# Side-chain changes in a minibinder against a GGDEF domain-containing protein

The target was a GGDEF domain-containing protein from Lactobacillus equicursoris.

Target sequence, possibly a single domain of the protein: MFVFVAAGVLTQDLSDGYIRTAGLTINIAFTILILDYQIIDLETSDQTINQKERIILTDPLTGLKSRYAYEALLKNDASPLRERQLTAFSIDINGLKHVNDTYGHAAGDILIKSAAQIIQKTFVGNPCYRTGGDEFAVVVYGSEDRGQELLEKLSKEEQRANQNLQLKVSLAAGMAFSQENPNGNMKELMIIADQRMYNDKRKYYMDPKHDRRRR

Starting minibinder, 91 residues: SVDFTPVNSATDMLNSLVKDVKDGKGTKLQILLRIKDTAEAASNISKENAAMQKEIAGQEDKKEEKKDLNIILETLIIIHDTLIKILKIYQ

In silico complex, binder last:
């Protein structure tokens, strides 16, 4: 049935763009399933894989790429940035500790999920990682000129999501373009993005309304 | 207007992968994981593209957007076909 539906879309010219694109989505999903089985099979037969770091490439709470996947990116990508065009983003949730302390960890998990959805919607087609409890990273390949536009899109997506959320999401973000540090590598670029995100996060807590000491 | 950034980024991911495969760089596991990363990017773009195609279906004043969405679709087909070819190299 799955194969026949996709074949029908591709072989009969019955489609507008929606039907063709839906058929492609199904075919890609099948390819991903095949890949998952091959990866599991390879890792089952490879005894060098540490059992404590078993194959969790996806963060179970958010569905984003896991910290393990992020650390693998940093470890395996030592190429100089001079030969590449990419932008690193570091993103953090403002006020998560307060939500956890006031409304409990289940509420904090909802906030984390909401943040992940905003990030995923903003950066469609680019790898997004949850790197810590309230921390995320994104790598955008290609031209840098879209970096500022993506930061503005992140803010717009945050505003759109917040129209329907009881727990409002506030994100701190920093970005760094590869040509700013052409002799560095991916890890060094993420450090710059992280520093810029941290500066943005400090602005949030300098606002008296968000100062935890006055609560 | 239609945003090409996601599909251009996925194309860059693919081109980097193709280069490394040609250069013999990476373990089988590393290459399979990168194929999966690129396939997941393509899947997310394809889902968004399908949603936009459905949203503007029947809207005659959206002819240019429909053309752009079909360009993205054709690019995604090429990405997917290329990933299949790489996957066959590694079984």
């Amino acid at each position: 049935m799955f194969v026949f539906v996709a074949a029908g879309v591709l072989t009969q010219d019955l489609s507008d763009g929606y039907i063709r694109t839906a058929g492609l989505t199904i075919n890609i999903a099948f390819t991903i399933l095949i890949l998952d089985y091959q990866i599991i099979d390879l890792e089952t037969s490879d005894q060098t894989i540490n059992q404590k770091e078993r194959i969790i490439l996806t963060d179970p709470l958010t569905g984003l790429k896991s910290r393990y996947a992020y650390e693998a990116l940093l470890k395996n990508d030592a190429s100089p940035l001079r030969e590449r065009q990419l932008t690193a983003f570091s993103i953090d949730i403002n006020g998560l500790k307060h939500v956890n302390d006031t409304y409990g960890h289940a509420a904090g998990d909802i906030l984390i999920k909401s943040a992940a959805q905003i990030i995923q919607k903003t950066f469609v087609g680019n790898p997004c990682y949850r790197t810590g409890g309230d921390e995320f990273a994104v790598v955008v390949y290609g031209s840098e000129d879209r970096g500022q536009e993506l930061l503005e899109k992140l803010s717009k997506e945050e505003q759109r999501a917040n129209q329907n959320l009881q727990l409002k999401v506030s994100l701190a973000a920093g970005m760094a373009f590869s040509q700013e540090n052409p002799n560095g590598n991916m890890k060094e670029l993420m450090i710059i993005a992280d520093q810029r995100m941290y500066n943005d996060k400090r602005k949030y807590y300098m606002d008296p309304k968000h100062d935890r000491r006055r609560r | 207007s239609v945003d090409f950034t996601p599909v251009n980024s996925a194309t860059d991911m693919l081109n980097s992968l193709v280069k490394d495969v040609k250069d013999g760089k990476g373990t089988k596991l590393q290459i399979l994981l990168r194929i999966k990363d690129t396939a997941e990017a393509a899947s997310n773009i394809s889902k968004e593209n399908a949603a936009m195609q459905k949203e503007i279906a029947g809207q005659e004043d959206k002819k240019e957007e429909k053309k752009d969405l079909n360009i993205i679709l054709e690019t995604l087909i090429i990405i997917h076909d290329t990933l299949i070819k790489i996957l066959k190299i590694y079984q």

All structures and binding outcomes described here were computed, and none was measured in the laboratory.

## Design 1: Ser9Tyr and His80Thr

Changing Ser9 to tyrosine in the binder's first helix and His80 to threonine in its third gave a poorer predicted binder than the start. His80 had rested against target Leu24, Asn27, Ile28 and Thr31, with a hydrogen bond to Thr31. The shorter threonine only grazed target Leu24 and Ile28, while Tyr9 turned a glancing contact with target Tyr141 into proper packing. The loss at position 80 was the likelier cause, although the changes were not separated. The starting sequence remained the working design.

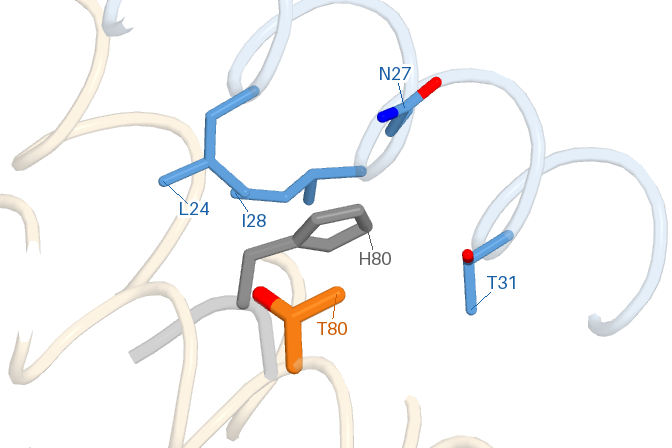
His80Thr, with the old side chain in gray, the new one in orange, and target Leu24, Asn27, Ile28 and Thr31 in blue. Each close-up shows one of several predicted models, with close polar atoms joined by dashes; the text counts only contacts that most of the models share.

## Design 2: Leu32Val and Ala41Tyr

Leu32Val and Ala41Tyr, both in helix 2, left the ranking about where it was and were not kept. Leu32 had touched target Leu35 and Ile39, whereas valine touched Ile39 and Leu42, exchanging one hydrophobic neighbor for another. Tyr41 lay against target Gly125 just as alanine had, so its ring found no additional partner.

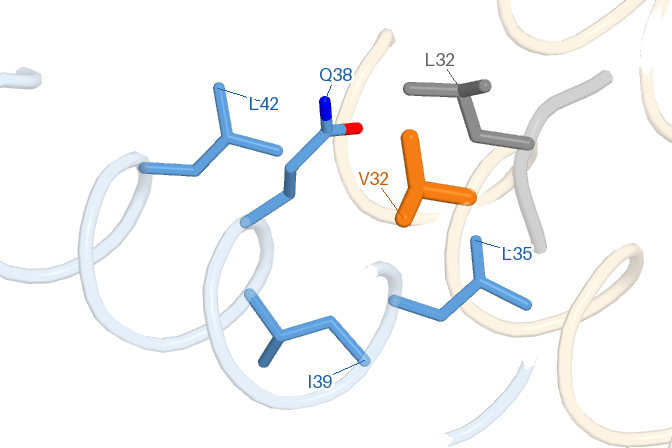
Leu32Val beside target Leu35, Gln38, Ile39 and Leu42.

## Design 3: Leu76Trp

Predicted affinity fell sharply with Leu76Trp in helix 3, and the change was dropped. The leucine had made a hydrophobic contact with target Leu24, as had binder Leu73, Ile77 and His80. The variant could not be placed reliably on the target. An indole ring may have been too large for this cluster, but there was no dependable structure to confirm that.

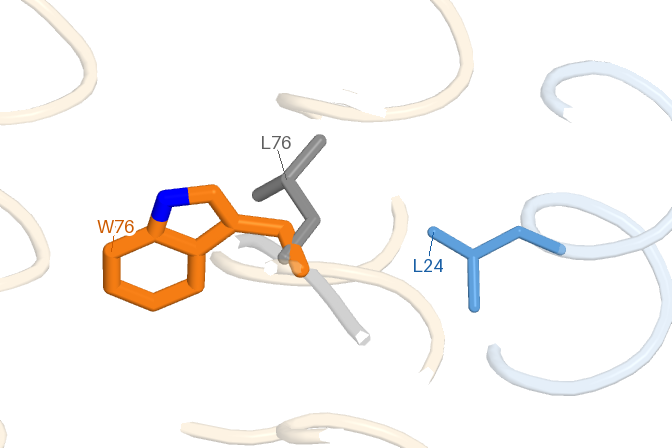
Leu76Trp laid onto the earlier design's pose, next to target Leu24.

## Design 4: Asp37Trp

With Asp37Trp in helix 2, the binder ranked about level with the working design. The aspartate had formed a salt bridge with target Lys65, and tryptophan leaned against the same lysine instead. An aromatic ring can pack along a lysine's hydrocarbon chain, which may have offset the lost charge pair. Asp37 was retained.

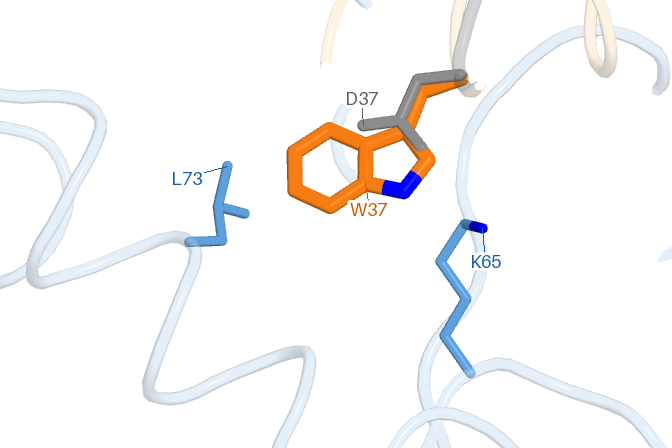
Asp37Trp with target Lys65 and Leu73.

## Design 5: Ile35Met

Ile35Met in helix 2 made a better predicted binder, which became the working design. Both side chains packed against target Leu35, and the new contacts appeared elsewhere: binder Leu32 met target Gln38, binder Lys36 packed against target Asp36, and binder Leu87 reached target Ile34. Methionine is unbranched and more flexible than isoleucine, so it may have let the helices settle more closely while preserving the hydrophobic contact.

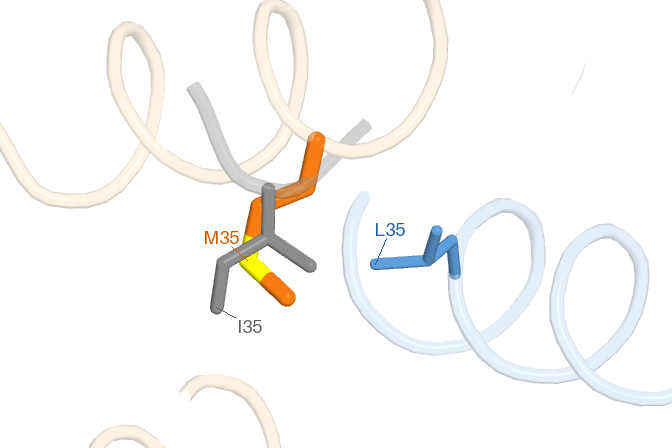
Ile35Met facing target Leu35.

## Design 6: Ser16Asp, Ile45Val and Lys54Ala

Predicted affinity rose when Ser16Asp in helix 1 was combined with Ile45Val and Lys54Ala in helix 2. Asp16 kept the serine's contact with target Tyr141 and added a salt bridge to target Arg84. Nearby, binder Lys19 paired with target Glu83, and binder Asp20 met target Ala78. Neither residue at position 45 had a consistent partner, and Ala54 touched target Tyr18 as lysine had.

The new charge pairs offered the simplest explanation, though this design alone could not assign credit. All three changes were carried forward.

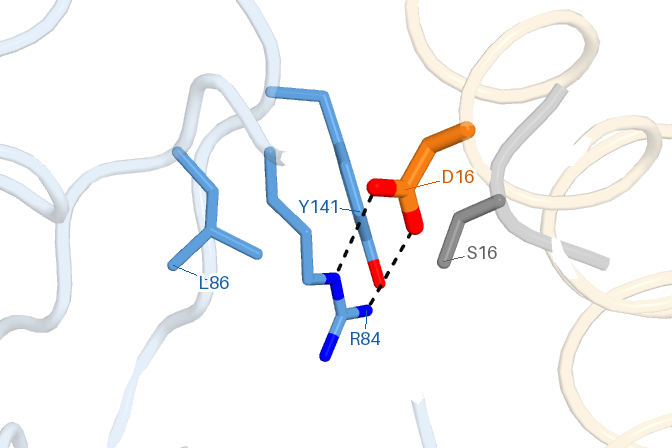
Ser16Asp among target Arg84, Leu86 and Tyr141.

## Design 7: Gln53Trp

The Gln53Trp variant, changed in helix 2, ranked lower than the working design and was set aside. Tryptophan preserved the glutamine's contacts with target Gly17 and Tyr18 and extended to Ser15, so the local packing did not explain the result. Farther away, binder Lys19 stopped packing against target Glu83, and binder Asp20 lost target Ala78 and Ser79, while binder Thr5 gained target Arg146. This suggested a shift in how the whole binder sat.

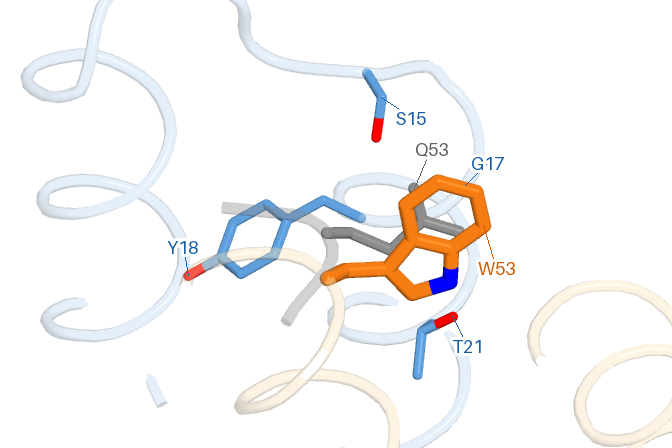
Gln53Trp near target Ser15, Gly17, Tyr18 and Thr21.

## Design 8: His80Gln

His80Gln in helix 3 made little difference to predicted affinity, and histidine stayed. Glutamine still packed against target Leu24 and Ile28 and hydrogen-bonded to Thr31, and it added a bond to the backbone of target Asn27. Binder Gln30 and Arg34 lost their contacts with target Leu73. Read alongside the threonine in design 1, this suggested that reach and hydrogen bonding mattered more at position 80 than the ring itself.

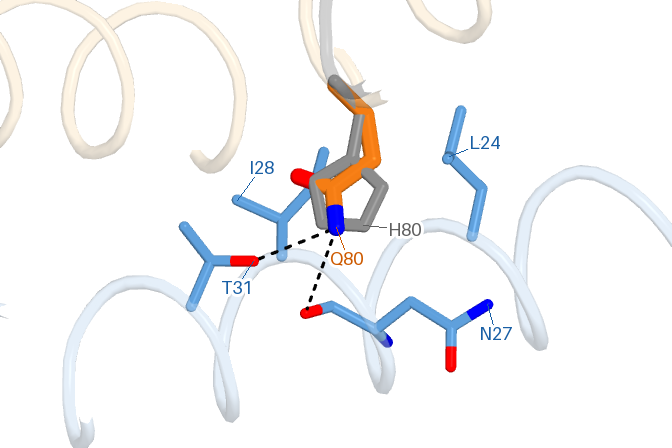
His80Gln with target Leu24, Asn27, Ile28 and Thr31.

## Design 9: Gly26Val

Gly26Val, in the loop between the first two helices, produced a poorer predicted binder. The glycine had made a backbone-to-backbone hydrogen bond with target Asp77, whereas valine held no lasting contact. Binder Asp20 and Lys25 also came away from target Ala78, and gains along helix 2 apparently did not compensate. Glycine permits backbone angles that valine resists, which may have been what brought this loop to the target. The working design kept Gly26.

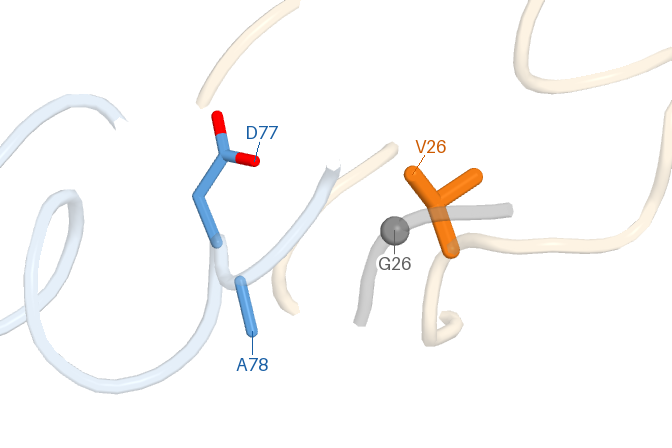
Gly26Val alongside target Asp77 and Ala78.

## Design 10: Asp16His

Predicted affinity fell with Asp16His in helix 1, so the aspartate was kept. Histidine only brushed target Arg84 and Tyr141, giving up the salt bridge to the first and the packing against the second. The salt bridge from binder Lys19 to target Glu83 disappeared too. Because histidine is bulkier and lacks the negative charge, this single change supported the idea that a small acidic residue suited the site.

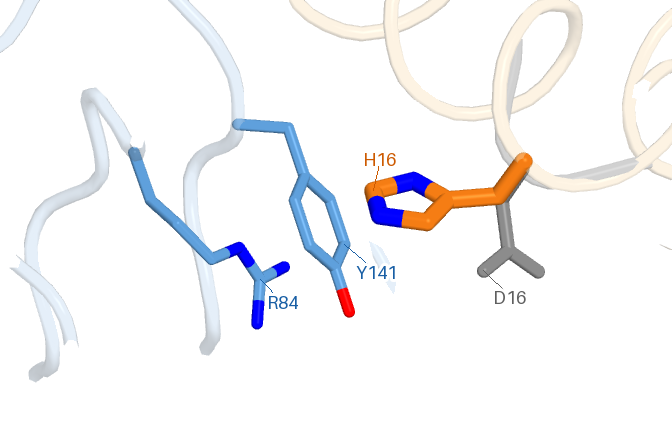
Asp16His with target Arg84 and Tyr141, the old binder laid onto the new pose.

## Design 11: Lys36Ser and Glu40Thr

Together, Lys36Ser and Glu40Thr in helix 2 ranked higher, and both entered the working design. Binder Lys36 had formed a salt bridge with target Asp36, and binder Glu40 another with target Lys65. Now Ser36 hydrogen-bonded to both target residues, and Thr40 bonded to and packed against the lysine. In helix 1, binder Thr5, Pro6 and Ser9 gained contacts with target Arg146, Val124 and Gly125, respectively, although binder Asp20 lost target Ala78 and Ser79.

Exposed salt bridges between long, flexible side chains often contribute little. Short hydroxyl groups may have satisfied the same charges while allowing a closer fit, but neither change was tested alone.

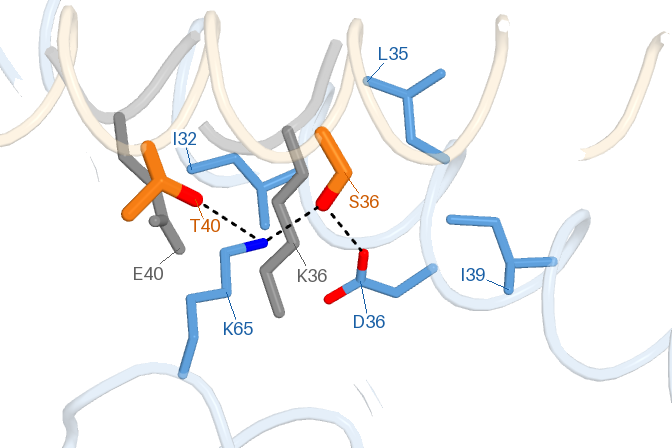
Lys36Ser and Glu40Thr opposite target Ile32, Leu35, Asp36, Ile39 and Lys65.

## Design 12: Leu29Lys, Ser36Lys and Gln53Glu

Three changes in helix 2, Leu29Lys, Ser36Lys and Gln53Glu, gave a much poorer predicted binder and were discarded. Lys29 gained a salt bridge to target Glu43 but lost the leucine's contact with target Asn76. Lys36 recovered its bridge to target Asp36 at the cost of the serine's hydrogen bonds, while Glu53 touched the same residues as glutamine. The helix 1 contacts gained in design 11 vanished, consistent with a need for a short residue at position 36, though any of the changes could have contributed.

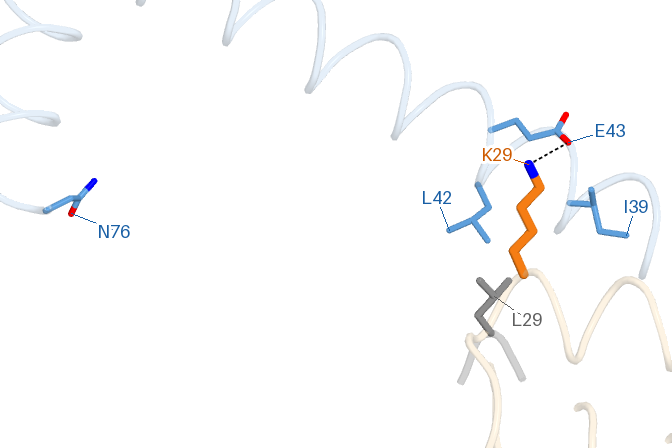
Leu29Lys amid target Ile39, Leu42, Glu43 and Asn76.

## Design 13: Asp12Asn and Thr40Lys

The binder ranked far lower with Asp12Asn in helix 1 and Thr40Lys in helix 2. Neutral Asn12 stayed against target Tyr141 and bonded to the backbone of target Gln85, but lost the salt bridge to target Arg146. Lys40 lay against target Ile32 and gave up the threonine's hydrogen bond to target Lys65, whose like charge may have repelled it. The backbone bond from binder Ala10 to target Gly125 also broke. Either change could have driven the decline, and neither was kept.

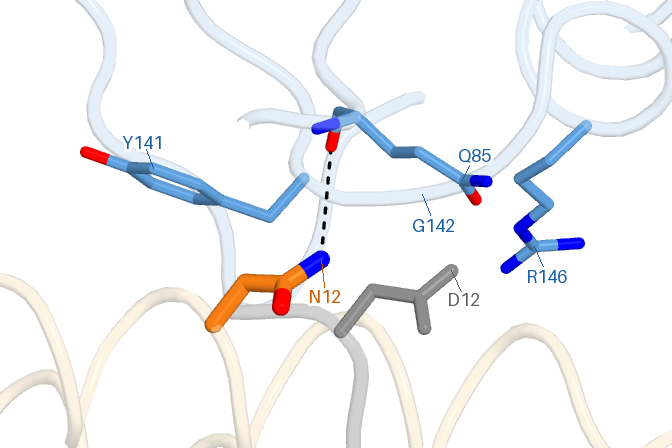
Asp12Asn with target Gln85, Tyr141, Gly142 and Arg146.

## Design 14: Asp12Phe, Leu32Glu and Ala39Pro

Combining Asp12Phe in helix 1 with Leu32Glu and Ala39Pro in helix 2 caused a large fall in predicted affinity. No trustworthy bound arrangement emerged, so only the old contacts offered clues. Phenylalanine removed the charge that had paired with target Arg146, and glutamate put a charge where leucine had packed against target Gln38 and Ile39. Proline, which lacks a backbone amide hydrogen, may have distorted the helix opposite target Ile32. The working design was left unchanged.

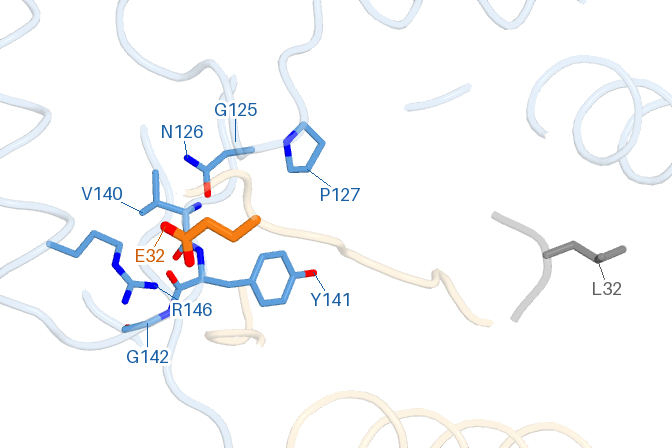
Leu32Glu laid onto the earlier design's pose, with target residues including Gly125, Asn126, Pro127, Tyr141 and Arg146.

## Design 15: Gln53Trp

Tried on the working design that now carried Ser36 and Thr40, Gln53Trp ranked higher and was adopted. As in design 7, the ring covered target Ser15, Gly17 and Tyr18. This time no contacts were lost elsewhere, binder Ser9 gained a hydrogen bond to target Asn126, and binder Leu33 met target Asn76.

The contacts that binder Lys19 and Asp20 had forfeited in design 7 were already gone after design 11. The tryptophan may therefore have added its broader surface without the earlier cost.

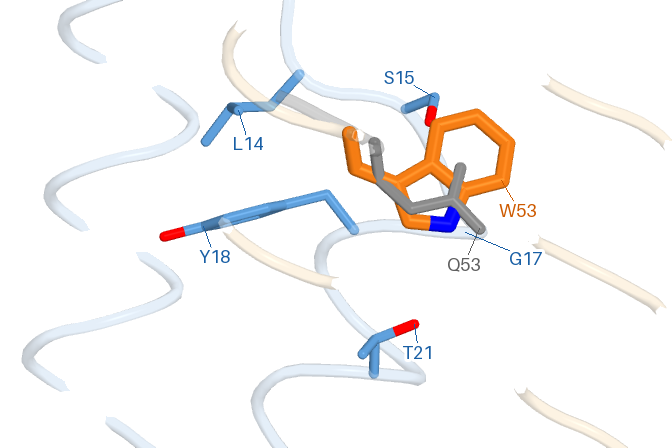
Gln53Trp beside target Leu14, Ser15, Gly17, Tyr18 and Thr21.

## Design 16: Leu87Arg

Leu87Arg in helix 3 yielded a far poorer predicted binder and was rejected. The leucine had only skimmed target Ile34, Leu35 and Gln38, yet the variant had no reliable placement on the target. Such light contacts did not account for the size of the loss. A long, charged side chain may have been incompatible with that largely hydrophobic patch, or may have disturbed the binder's own packing.

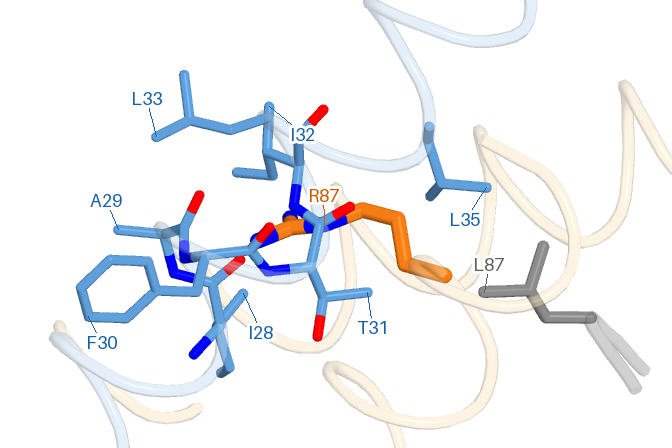
Leu87Arg laid onto the earlier design's pose, with target residues including Ile28, Thr31, Ile32 and Leu35.

## The final design

Design 15 was the best overall and ranked far higher than the start, with a confidently predicted interface. It carried Ser16Asp, Ile35Met, Lys36Ser, Glu40Thr, Ile45Val, Gln53Trp and Lys54Ala.

Final sequence: SVDFTPVNSATDMLNDLVKDVKDGKGTKLQILLRMSDTATAASNVSKENAAMWAEIAGQEDKKEEKKDLNIILETLIIIHDTLIKILKIYQ

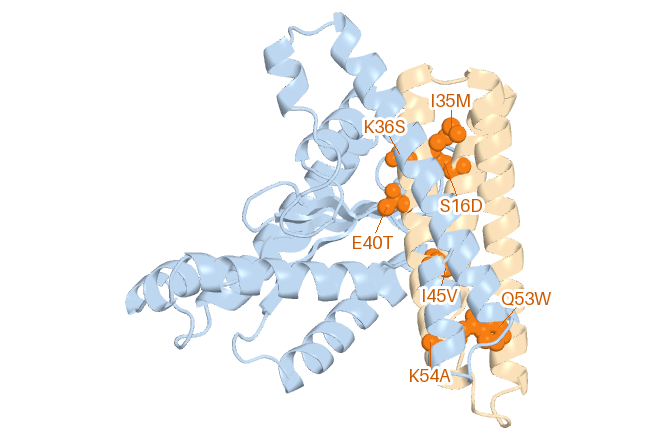
The final complex, with the target in pale blue, the binder in pale orange, and side chains that differ from the start as orange spheres.

## What the predictions favored against this target

Along the target's helical surface from Gly17 to Leu42, the predictions favored mostly hydrophobic partners. Binder Leu73, Leu76 and Ile77 gathered around target Leu24, binder Leu29, Leu32 and Leu33 covered the region of target Ile39 and Leu42, and a flexible Met35 suited target Leu35. Position 80 accepted histidine or glutamine, both long enough to hydrogen-bond to target Thr31. Tryptophan at position 53, against target Tyr18, helped only once Ser36 and Thr40 were present, so a rejected change was worth revisiting after the fit had shifted.

At the polar sites, the higher-ranked designs placed binder Asp12 and Asp16 against target Arg146 and Arg84, and the short hydroxyl side chains of binder Ser36 and Thr40 near target Asp36 and Lys65. Glycine was preferred to valine at loop position 26.

The clearest things to avoid were tryptophan at position 76, arginine at 87 and histidine at 16. The predictions also disfavored designs with lysine at 29, 36 or 40, threonine at 80, glutamate at 32, proline at 39 or no negative charge at 12, although each of these was seen only in combination with other changes.